Q: What surface of the target does this binder cover? The target is a bacterial protein of the glyoxalase/bleomycin resistance protein/dioxygenase superfamily, and the design is a 76-residue minibinder.

Target: MITSSLQSIMIYAKDMQKTALFYTKHFNFQSNKEITDGLIELNSESGNIQILIHQAAKSLKTGQANIKLVFSVVDLNAFKQQAFENGLVFGVTHQANGYQFSNTKDPDGNSISISSRRYR

Starting binder: LDEEILEILRKFSIEELELILKILVAIYKKTGSKEIKKAAFHLGELTMSVLANKQDRAAAIAAGEEPGESINNYPP

Structure prediction before any mutation:
């Protein structure tokens, strides 16, 4: 059987450096912040998935993907307080079946959740 | 009580709600009052919930569609 793996997610950004800072500052990605072959690479010590940031065309409408990035957190309230201290605001915490989640947006209007589902 | 605040927040534009969030973050970072920190955090949560909903509605309209369900409504 020939298999494949999800390795990278591409984000098209209005401002590549601003979007890179958002993910490195709030979600523990690492970057040398250099543009290599038209991309900024974000790597995570806690996960296997890379984020690649590419310049968005000026005509690209943002915030319309039917995909949401979900980051696993153990303690939503603690994470949200830390994020708020650093300028990122999450919406109200929602109670699901045995876990909690909360939503925000990135600088390009992409939907983001933090969720404790992984730890239920 | 929160529903009264949400009703007021829904009357603001996206740009005004973004400014409100920046002000709340600034208050949260600079106040020495635990009560004011807690209030700013809570109001920030309500404001972001309204803002995200308005952004989703605006995106649907710009795409020429009727506003529909936000993907944020589905538990991840």
């Amino acid at each position: 059987m020939i298999t494949s793996s999800l390795q990278s997610i591409m984000i098209y950004a209005k401002d590549m450096q601003k979007t890179a800072l958002f993910y490195t500052k709030h979600f523990n990605f690492q970057s040398n912040k250099e543009i290599t072959d038209g991309l900024i690479e974000l790597n995570s010590e806690s996960g296997n998935i890379q984020i690649l940031i590419h310049q968005a065309a000026k005509s690209l409408k943002t915030g319309q993907a039917n995909i949401k990035l979900v980051f696993s957190v153990v303690d939503l309230n603690a994470f949200k307080q830390q994020a708020f201290e650093n300028g990122l605001v999450f919406g109200v915490t929602h109670q699901a079946n045995g876990y909690q989640f909360s939503n925000t947006k990135d600088p390009d209007g992409n939907s983001i959740s933090i969720s404790s589902r992984r730890y239920r | 009580l929160d529903e009264e605040i949400l009703e007021i927040l829904r009357k603001f534009s996206i740009e005004e709600l973004e400014l409100i969030l920046k002000i709340l973050v600034a208050i949260y970072k600079k106040t020495g009052s635990k009560e004011i920190k807690k209030a700013a955090f809570h109001l920030g949560e309500l404001t972001m919930s309204v803002l995200a909903n308005k952004q989703d509605r605006a995106a649907a309209i710009a795409a020429g569609e009727e506003p529909g369900e936000s993907i944020n409504n589905y538990p991840p």

A: Binder helices 2 and 3 cover a target helix bearing Lys80, Phe84 and Glu85, and the following loop through Val92. Helix 3 continues past target Lys105, while the binder's tail lies along target Lys68, Phe101 and Asn103. Every structure here, and every gain, loss or tie, is computed rather than measured.

Q: With that design as the parent, what does p.Leu24Val + p.Gly44Leu do?

A: Binder Leu24, in helix 2, grazes target Phe84, and Gly44, in helix 3, grazes target Val89 and Phe90. The mutant is disfavored by the calculation. Val24 has no stable contact, Leu44 presses on target Phe84, and helix 2 loses packing against target Glu85, Gly87 and Val89. A side chain at 44 may wedge that helix away.

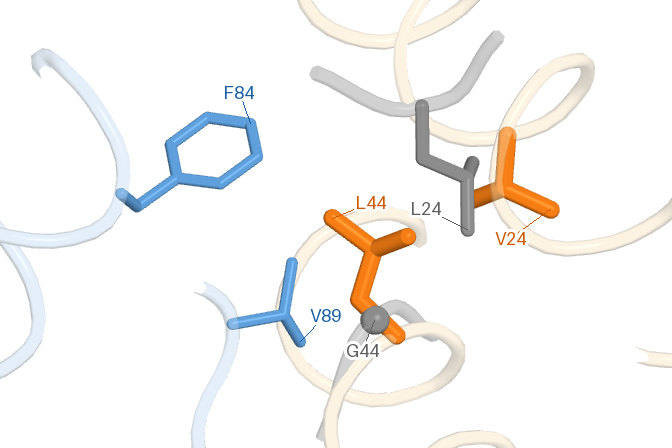
Binder p.Gly44Leu + p.Leu24Val near target Phe84 and Val89, with old side chains gray, new ones orange and target residues blue. Each close-up shows one of several predicted models, with close polar atoms joined by dashes; a bond that most other predictions lack is treated as absent in the text.

Q: What about p.Ala59Gln + p.Asn72Ser?

A: Binder Ala59, in helix 3, and Asn72, in the tail, make backbone hydrogen bonds to target Gln64 and Asn103, respectively. The calculation favors this mutant, which becomes the parent. Gln59 hydrogen-bonds to target Lys105 and the Gly109 backbone. Ser72 keeps the Asn103 bond and, like binder Tyr74, gains a backbone bond to target Lys68. The tail may sit better, though neither substitution can take sole credit.

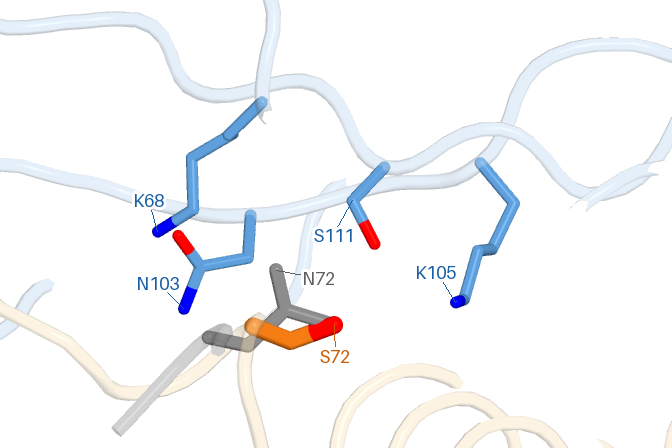
Binder p.Asn72Ser with target Lys68, Asn103, Lys105 and Ser111.

Q: How does p.Lys11Gln + p.Ser49Asp + p.Ala52Met fare?

A: Binder Lys11, in helix 1, has no lasting target contact. In helix 3, Ser49 hydrogen-bonds to the target Val92 backbone, and Ala52 just reaches target Lys105. By the model, this mutant is more likely to bind, so all three substitutions join the parent. Gln11 stays out of contact, Asp49 keeps the bond and rests on target Gly91 and Val92, and Met52 spans target Asn103, Thr104 and Lys105. Fuller coverage of that loop and strand plausibly helps.

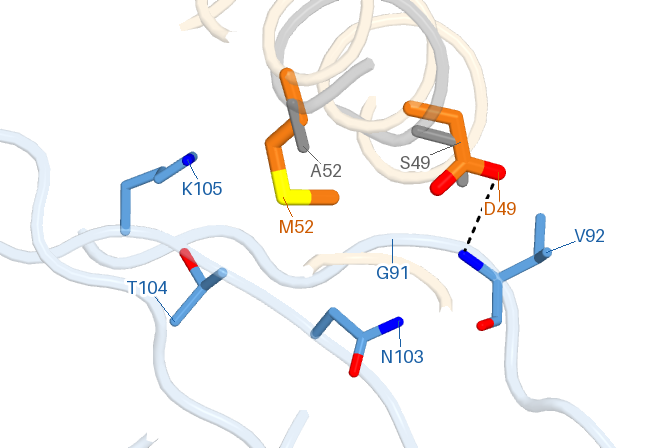
Binder p.Ser49Asp + p.Ala52Met with target Gly91, Val92 and Asn103 to Lys105.

Q: And p.Met48Gln + p.Met52Leu + p.Ser72Asn?

A: Binder Met48, in helix 3, covers target Val89 to Gly91, and Met52 covers the strand beside them. Ser72 now hydrogen-bonds to target Lys68, Asn103, Lys105 and Ser111. Predicted binding is about the same, and the parent stays. Gln48 and Leu52 preserve the packing, with Gln48 adding a hydrogen bond to target Thr104. Asn72 still bonds to target Lys68 and Asn103, so the replacements seem to do similar work.

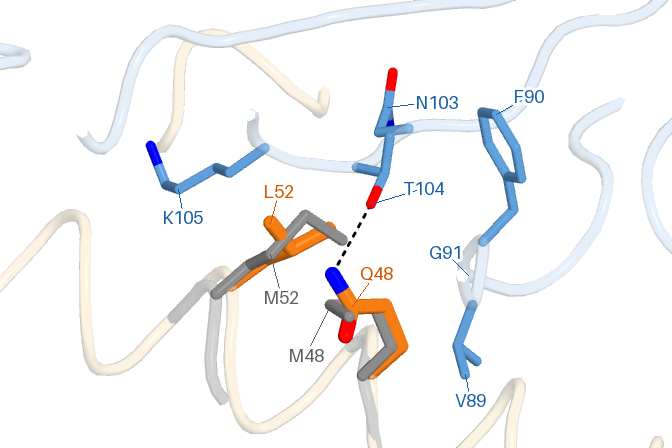
Binder p.Met48Gln + p.Met52Leu with target Val89 to Gly91 and Asn103 to Lys105.

Q: What happens with p.Asp56Phe + p.Ser72Asp?

A: Binder Asp56, in helix 3, forms a salt bridge with target Lys105, also a partner of Ser72. The calculation has no real preference. Phe56 finds no stable partner, while Asp72 forms salt bridges with target Lys68 and Lys105. The new carboxylate may compensate for the lost one.

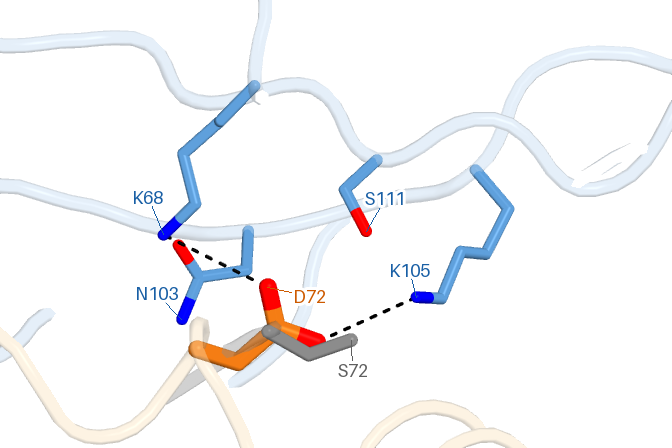
Binder p.Ser72Asp with target Lys68, Asn103, Lys105 and Ser111.

Q: What of p.Val25Tyr + p.Phe41Ile + p.Met52His?

A: Binder Val25, in helix 2, sits against target Phe84 and Gly87. Phe41, in helix 3, covers target Lys80, Gln81 and Phe84, and Met52 spans target Asn103 to Lys105. This mutant is less likely to bind, by the model. Tyr25 keeps its packing and bonds to the target Glu85 backbone, but Ile41 retains only Phe84, and His52 loses Asn103. Reduced coverage may outweigh the added hydrogen bonding.

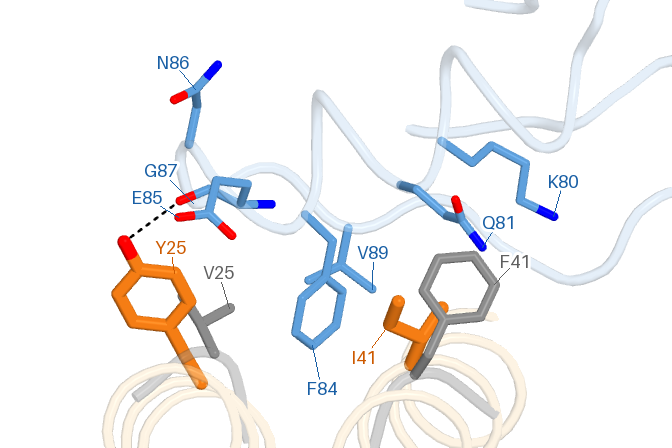
Binder p.Val25Tyr + p.Phe41Ile with target Lys80, Gln81, Phe84, Glu85 and Gly87.

Q: How about p.Gly44Tyr + p.Glu45Tyr + p.Ala62Glu?

A: All lie in helix 3. Binder Gly44 skims target Phe84, Val89 and Phe90. Glu45 forms a salt bridge with target Lys80 and touches Gly91 and Val92, while binder Ala62 makes a backbone bond to target Lys61. The mutant is strongly disfavored by the calculation. The binder cannot be placed reliably, so its new contacts are unknown. Adjacent tyrosines may be too bulky where the proteins approach so closely.

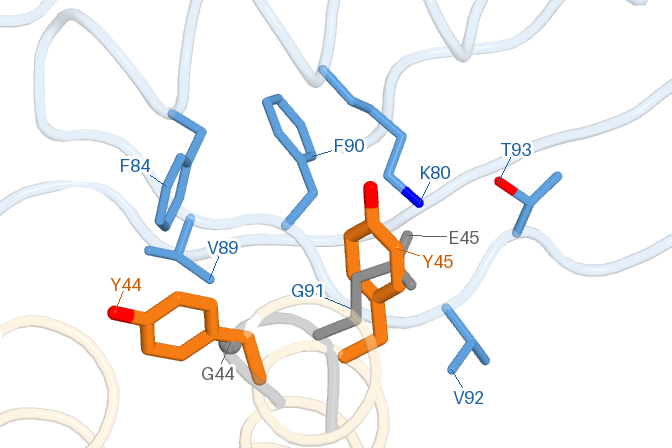
Binder p.Glu45Tyr + p.Gly44Tyr with target Lys80, Phe84 and Val89 to Thr93.

Q: What does p.Ala40Phe + p.Pro76Thr do?

A: Binder Ala40, in helix 3, brushes target Phe84, and the terminal Pro76 rests on target Val70, Phe101 and Ser113. The model finds binding about as likely as before. Phe40 still only brushes Phe84, and Thr76 trades target Phe101 for Lys68. Apparently the added ring goes largely unused and the tail's tip can adapt.

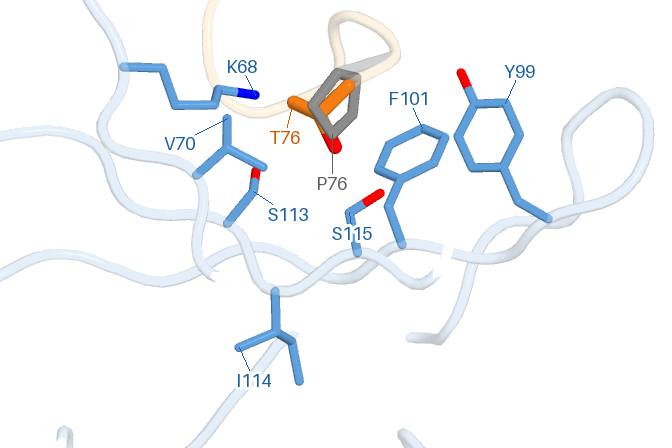
Binder p.Pro76Thr with target Lys68, Val70, Phe101 and Ser113.

Q: And p.Phe41Gly + p.Gly44Asp?

A: Binder Phe41 lies across target Lys80, Gln81 and Phe84, with Gly44 close to target Phe84, Val89 and Phe90. By the model, this mutant is far less likely to bind. Gly41 holds no contact, Asp44 meets the Phe84 ring, and helix 2 loses packing, as it does with Leu44. Removing an aromatic cover while crowding a charge against a nonpolar patch probably costs on both counts.

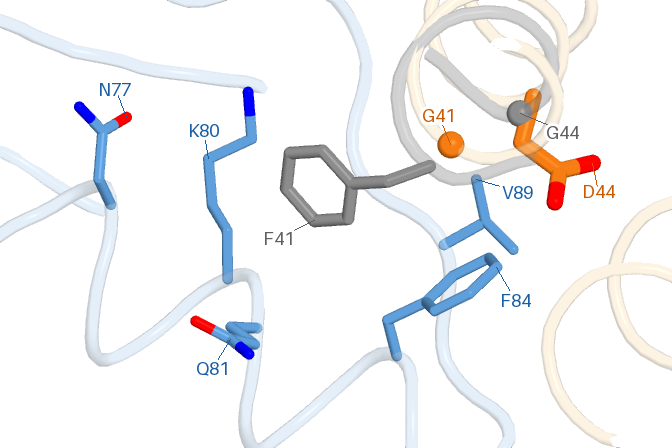
Binder p.Phe41Gly + p.Gly44Asp with target Lys80, Gln81, Phe84 and Val89.

Q: How does p.Leu21Ile + p.Ala40Asp + p.Ser72Leu compare?

A: Binder Leu21, in helix 2, touches target Val89, Ala40 borders target Phe84, and Ser72 bonds to target Lys68, Asn103, Lys105 and Ser111. The calculation puts the mutant roughly level with the parent. Ile21 keeps Val89, Asp40 leans on Phe84, and Leu72 packs against Asn103 and Ser111. Its backbone bond to Asn103 survives, suggesting that the serine hydroxyl is dispensable.

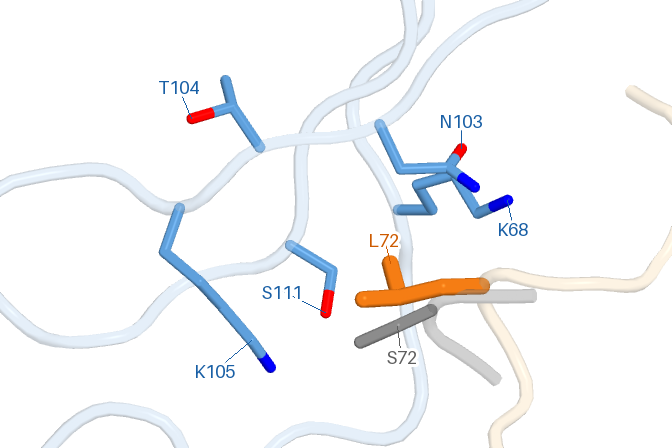
Binder p.Ser72Leu with target Lys68, Asn103, Lys105 and Ser111.

Q: What about p.Tyr28Ala + p.Met48Ala + p.Gln59Ala?

A: Binder Tyr28, in helix 2, lies on target Phe84 and Glu85, and Met48 on target Val89 to Gly91. In this parent, Gln59 bonds to the target Gly63 backbone and touches Gln64. The mutant is neither favored nor disfavored. Ala28 keeps Phe84, Ala48 keeps Val89, and Ala59 makes a backbone bond to Gln64. The longer side chains seem to add little overall.

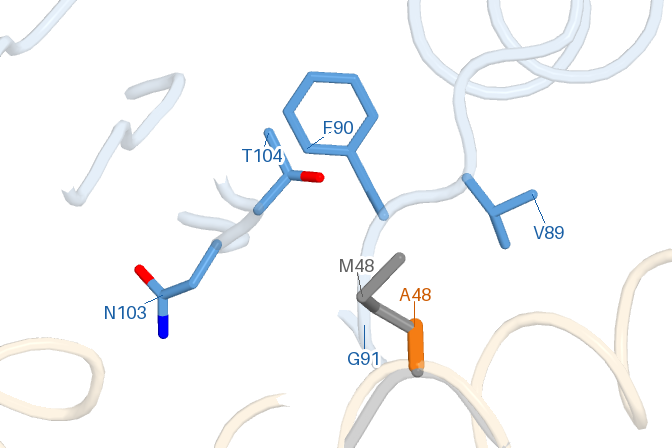
Binder p.Met48Ala with target Val89, Phe90 and Gly91.

Q: What if p.Met48Gln + p.Met52Leu is made with binder Ser72 left alone?

A: The methionines cover target Val89 to Gly91 and Asn103 to Lys105. Predicted binding hardly moves. Both stretches stay covered, and Gln48 again bonds to target Thr104, while binder Ile71 loses its backbone bond to target Lys68. Since the pair is neutral with either serine or asparagine at 72, that choice seems to matter little here.

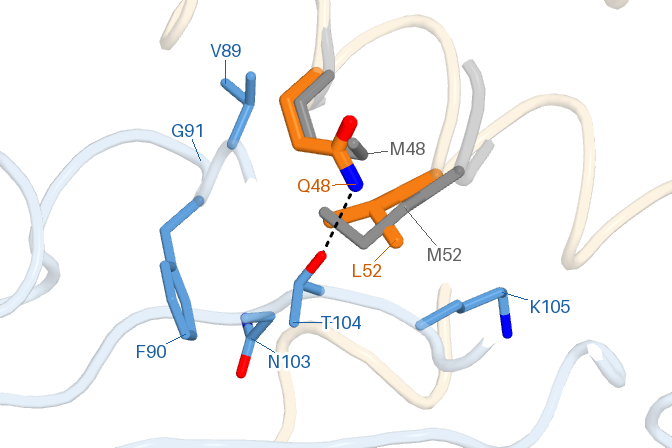
Binder p.Met48Gln + p.Met52Leu beside target Val89 to Gly91 and Asn103 to Lys105.

Q: What comes of p.Leu24Lys + p.Val25Asn?

A: Binder Leu24 lightly touches target Phe84, and Val25 fits against target Phe84 and Gly87. The calculation disfavors the pair. Lys24 now lies on Phe84, but Asn25 scarcely reaches it and loses Gly87. Polar side chains probably suit this aromatic patch poorly, though their separate effects are unresolved.

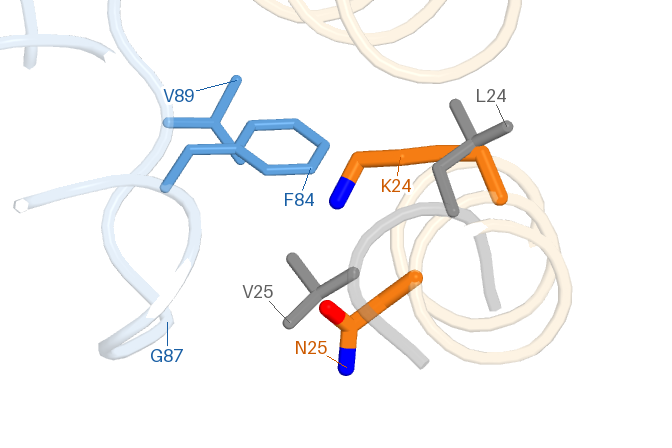
Binder p.Val25Asn + p.Leu24Lys with target Phe84, Gly87 and Val89.

Q: And p.Leu21His + p.Leu46Tyr + p.Pro75Met?

A: Binder Leu21 meets target Val89, Leu46 in helix 3 grazes target Val92, and Pro75 in the tail rests on target Phe101. Binding is less likely, by the model. His21 keeps Val89 and Tyr46 settles on Val92, but Met75 loses stable contact. Losing proline's rigid ring may loosen the tail, or histidine may be too polar beside valine.

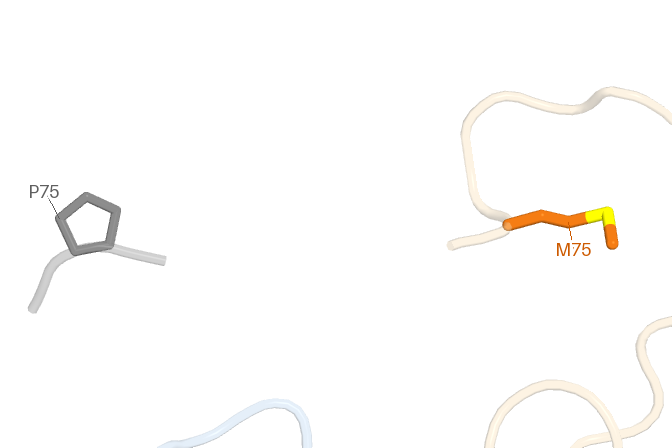
Binder p.Pro75Met, with the old binder laid onto the new pose and no target residue near enough to draw.

Q: How does p.Val25Ser + p.Met52Tyr + p.Ala62Gln fare?

A: Binder Val25 contacts target Phe84 and Gly87, Met52 covers target Asn103 to Lys105, and Ala62 bonds through its backbone to target Lys61. This combination is disfavored by the calculation. Ser25 only skims its partners, Tyr52 keeps the strand, and Gln62 packs against Lys61. Binder Ile71 and Tyr74 lose their backbone bonds to target Lys68. Thinner packing at 25 and a disturbed tail could both contribute.

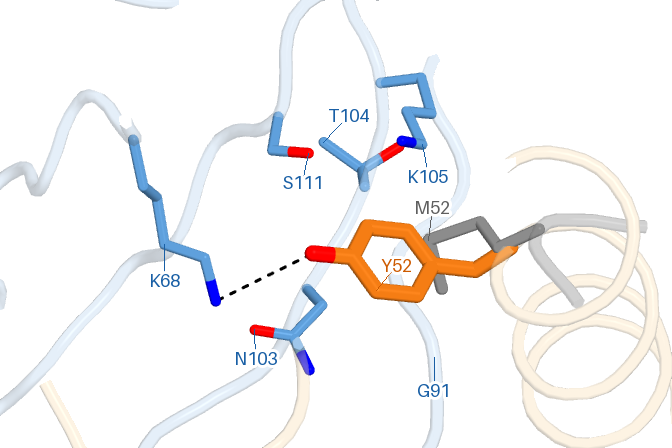
Binder p.Met52Tyr with target Lys68 and Asn103 to Lys105.

Q: What happens with p.Lys29Tyr + p.Ala40Leu + p.Phe41Asp?

A: Binder Lys29, in helix 2, lies against target Glu85, Ala40 borders target Phe84, and Phe41 covers target Lys80, Gln81 and Phe84. The model makes this mutant less likely to bind. All three new side chains make only glancing contact. The lost ring at 41 is the likeliest cause, as a short, charged aspartate cannot cover the same surface.

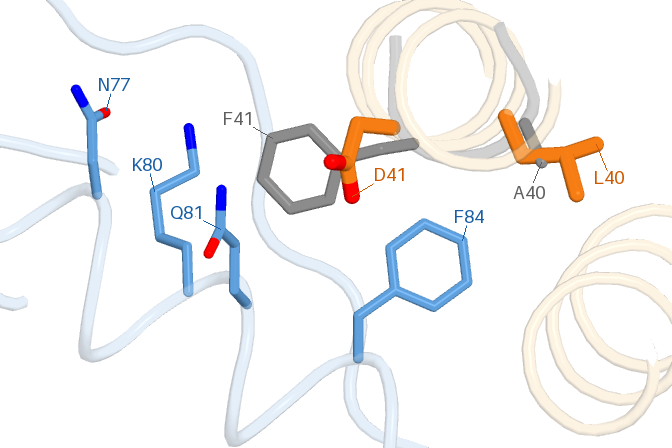
Binder p.Phe41Asp + p.Ala40Leu with target Asn77, Lys80, Gln81 and Phe84.

Q: What of p.Tyr28Ala + p.Met48Ala + p.Asn73Arg?

A: Binder Tyr28 touches target Phe84 and Glu85, and Met48 touches target Val89 to Gly91. Asn73, in the tail, brushes target Lys68, Phe101 and Asn103. The calculation gives a near tie. The alanines again keep Phe84 and Val89, and Arg73 merely grazes Phe101, suggesting that none of the old side chains is essential.

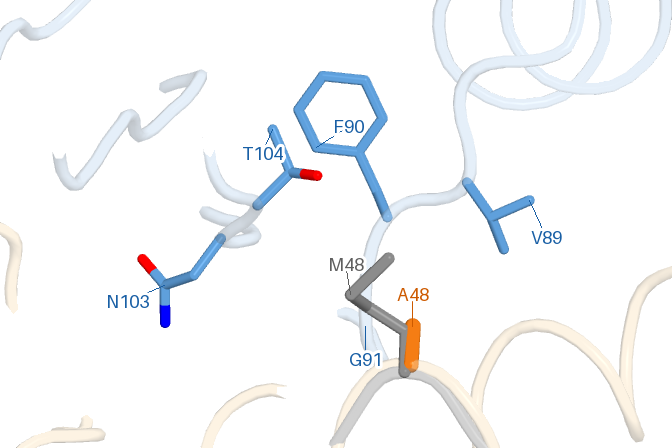
Binder p.Met48Ala beside target Val89 to Gly91, Asn103 and Thr104.

Q: How about p.Glu45Asn + p.Met52Leu + p.Pro75Val?

A: Binder Glu45 pairs with target Lys80, Met52 covers target Asn103 to Lys105, and Pro75 sits on target Phe101. By the model, the mutant is about as likely to bind as the parent, which stays. Asn45 hydrogen-bonds to target Lys80 and the Phe90 backbone, Leu52 keeps the strand, and Val75 touches target Tyr99 and Phe101. Hydrogen bonds seem able to stand in for the salt bridge.

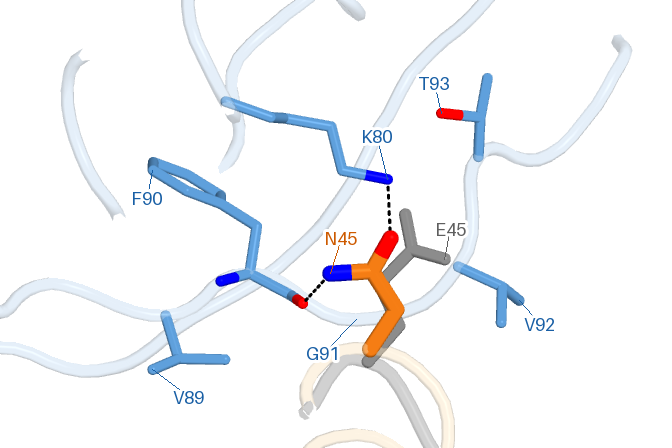
Binder p.Glu45Asn with target Lys80 and Val89 to Thr93.

Q: Which design comes out best overall?

A: The calculation favors the one carrying p.Lys11Gln + p.Ser49Asp + p.Ala52Met + p.Ala59Gln + p.Asn72Ser. It is more likely to bind than the start, by the model, and its interface is predicted with confidence.

Final binder: LDEEILEILRQFSIEELELILKILVAIYKKTGSKEIKKAAFHLGELTMDVLMNKQDRAQAIAAGEEPGESISNYPP

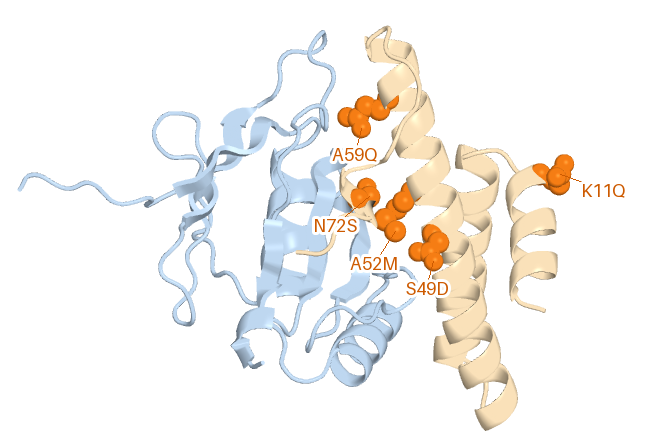
The whole final complex, with the target pale blue, the binder pale orange and side chains that differ from the start as orange spheres.

Q: What does this target want from a binder?

A: The predictions favor a close, nonpolar fit around target Phe84, with compact Val25, aromatic Phe41 and tiny Gly44 on the binder. Every mutant altering one of these is disfavored, although each also carries other substitutions.

Along binder helix 3, they favor a hydrogen-bond acceptor at 45 facing target Lys80, and methionine or leucine at 52 over target Asn103 to Lys105, accompanied by binder Asp49 at the target Val92 backbone. The tail appears to rely on backbone bonds to target Lys68 and Asn103, with proline or valine at 75 against target Phe101. Binder positions 28, 40, 48 and 72 tolerate quite different side chains.

The predictions argue against bulk or charge at 44, smaller residues at 41, and polar or oversized ones at 25.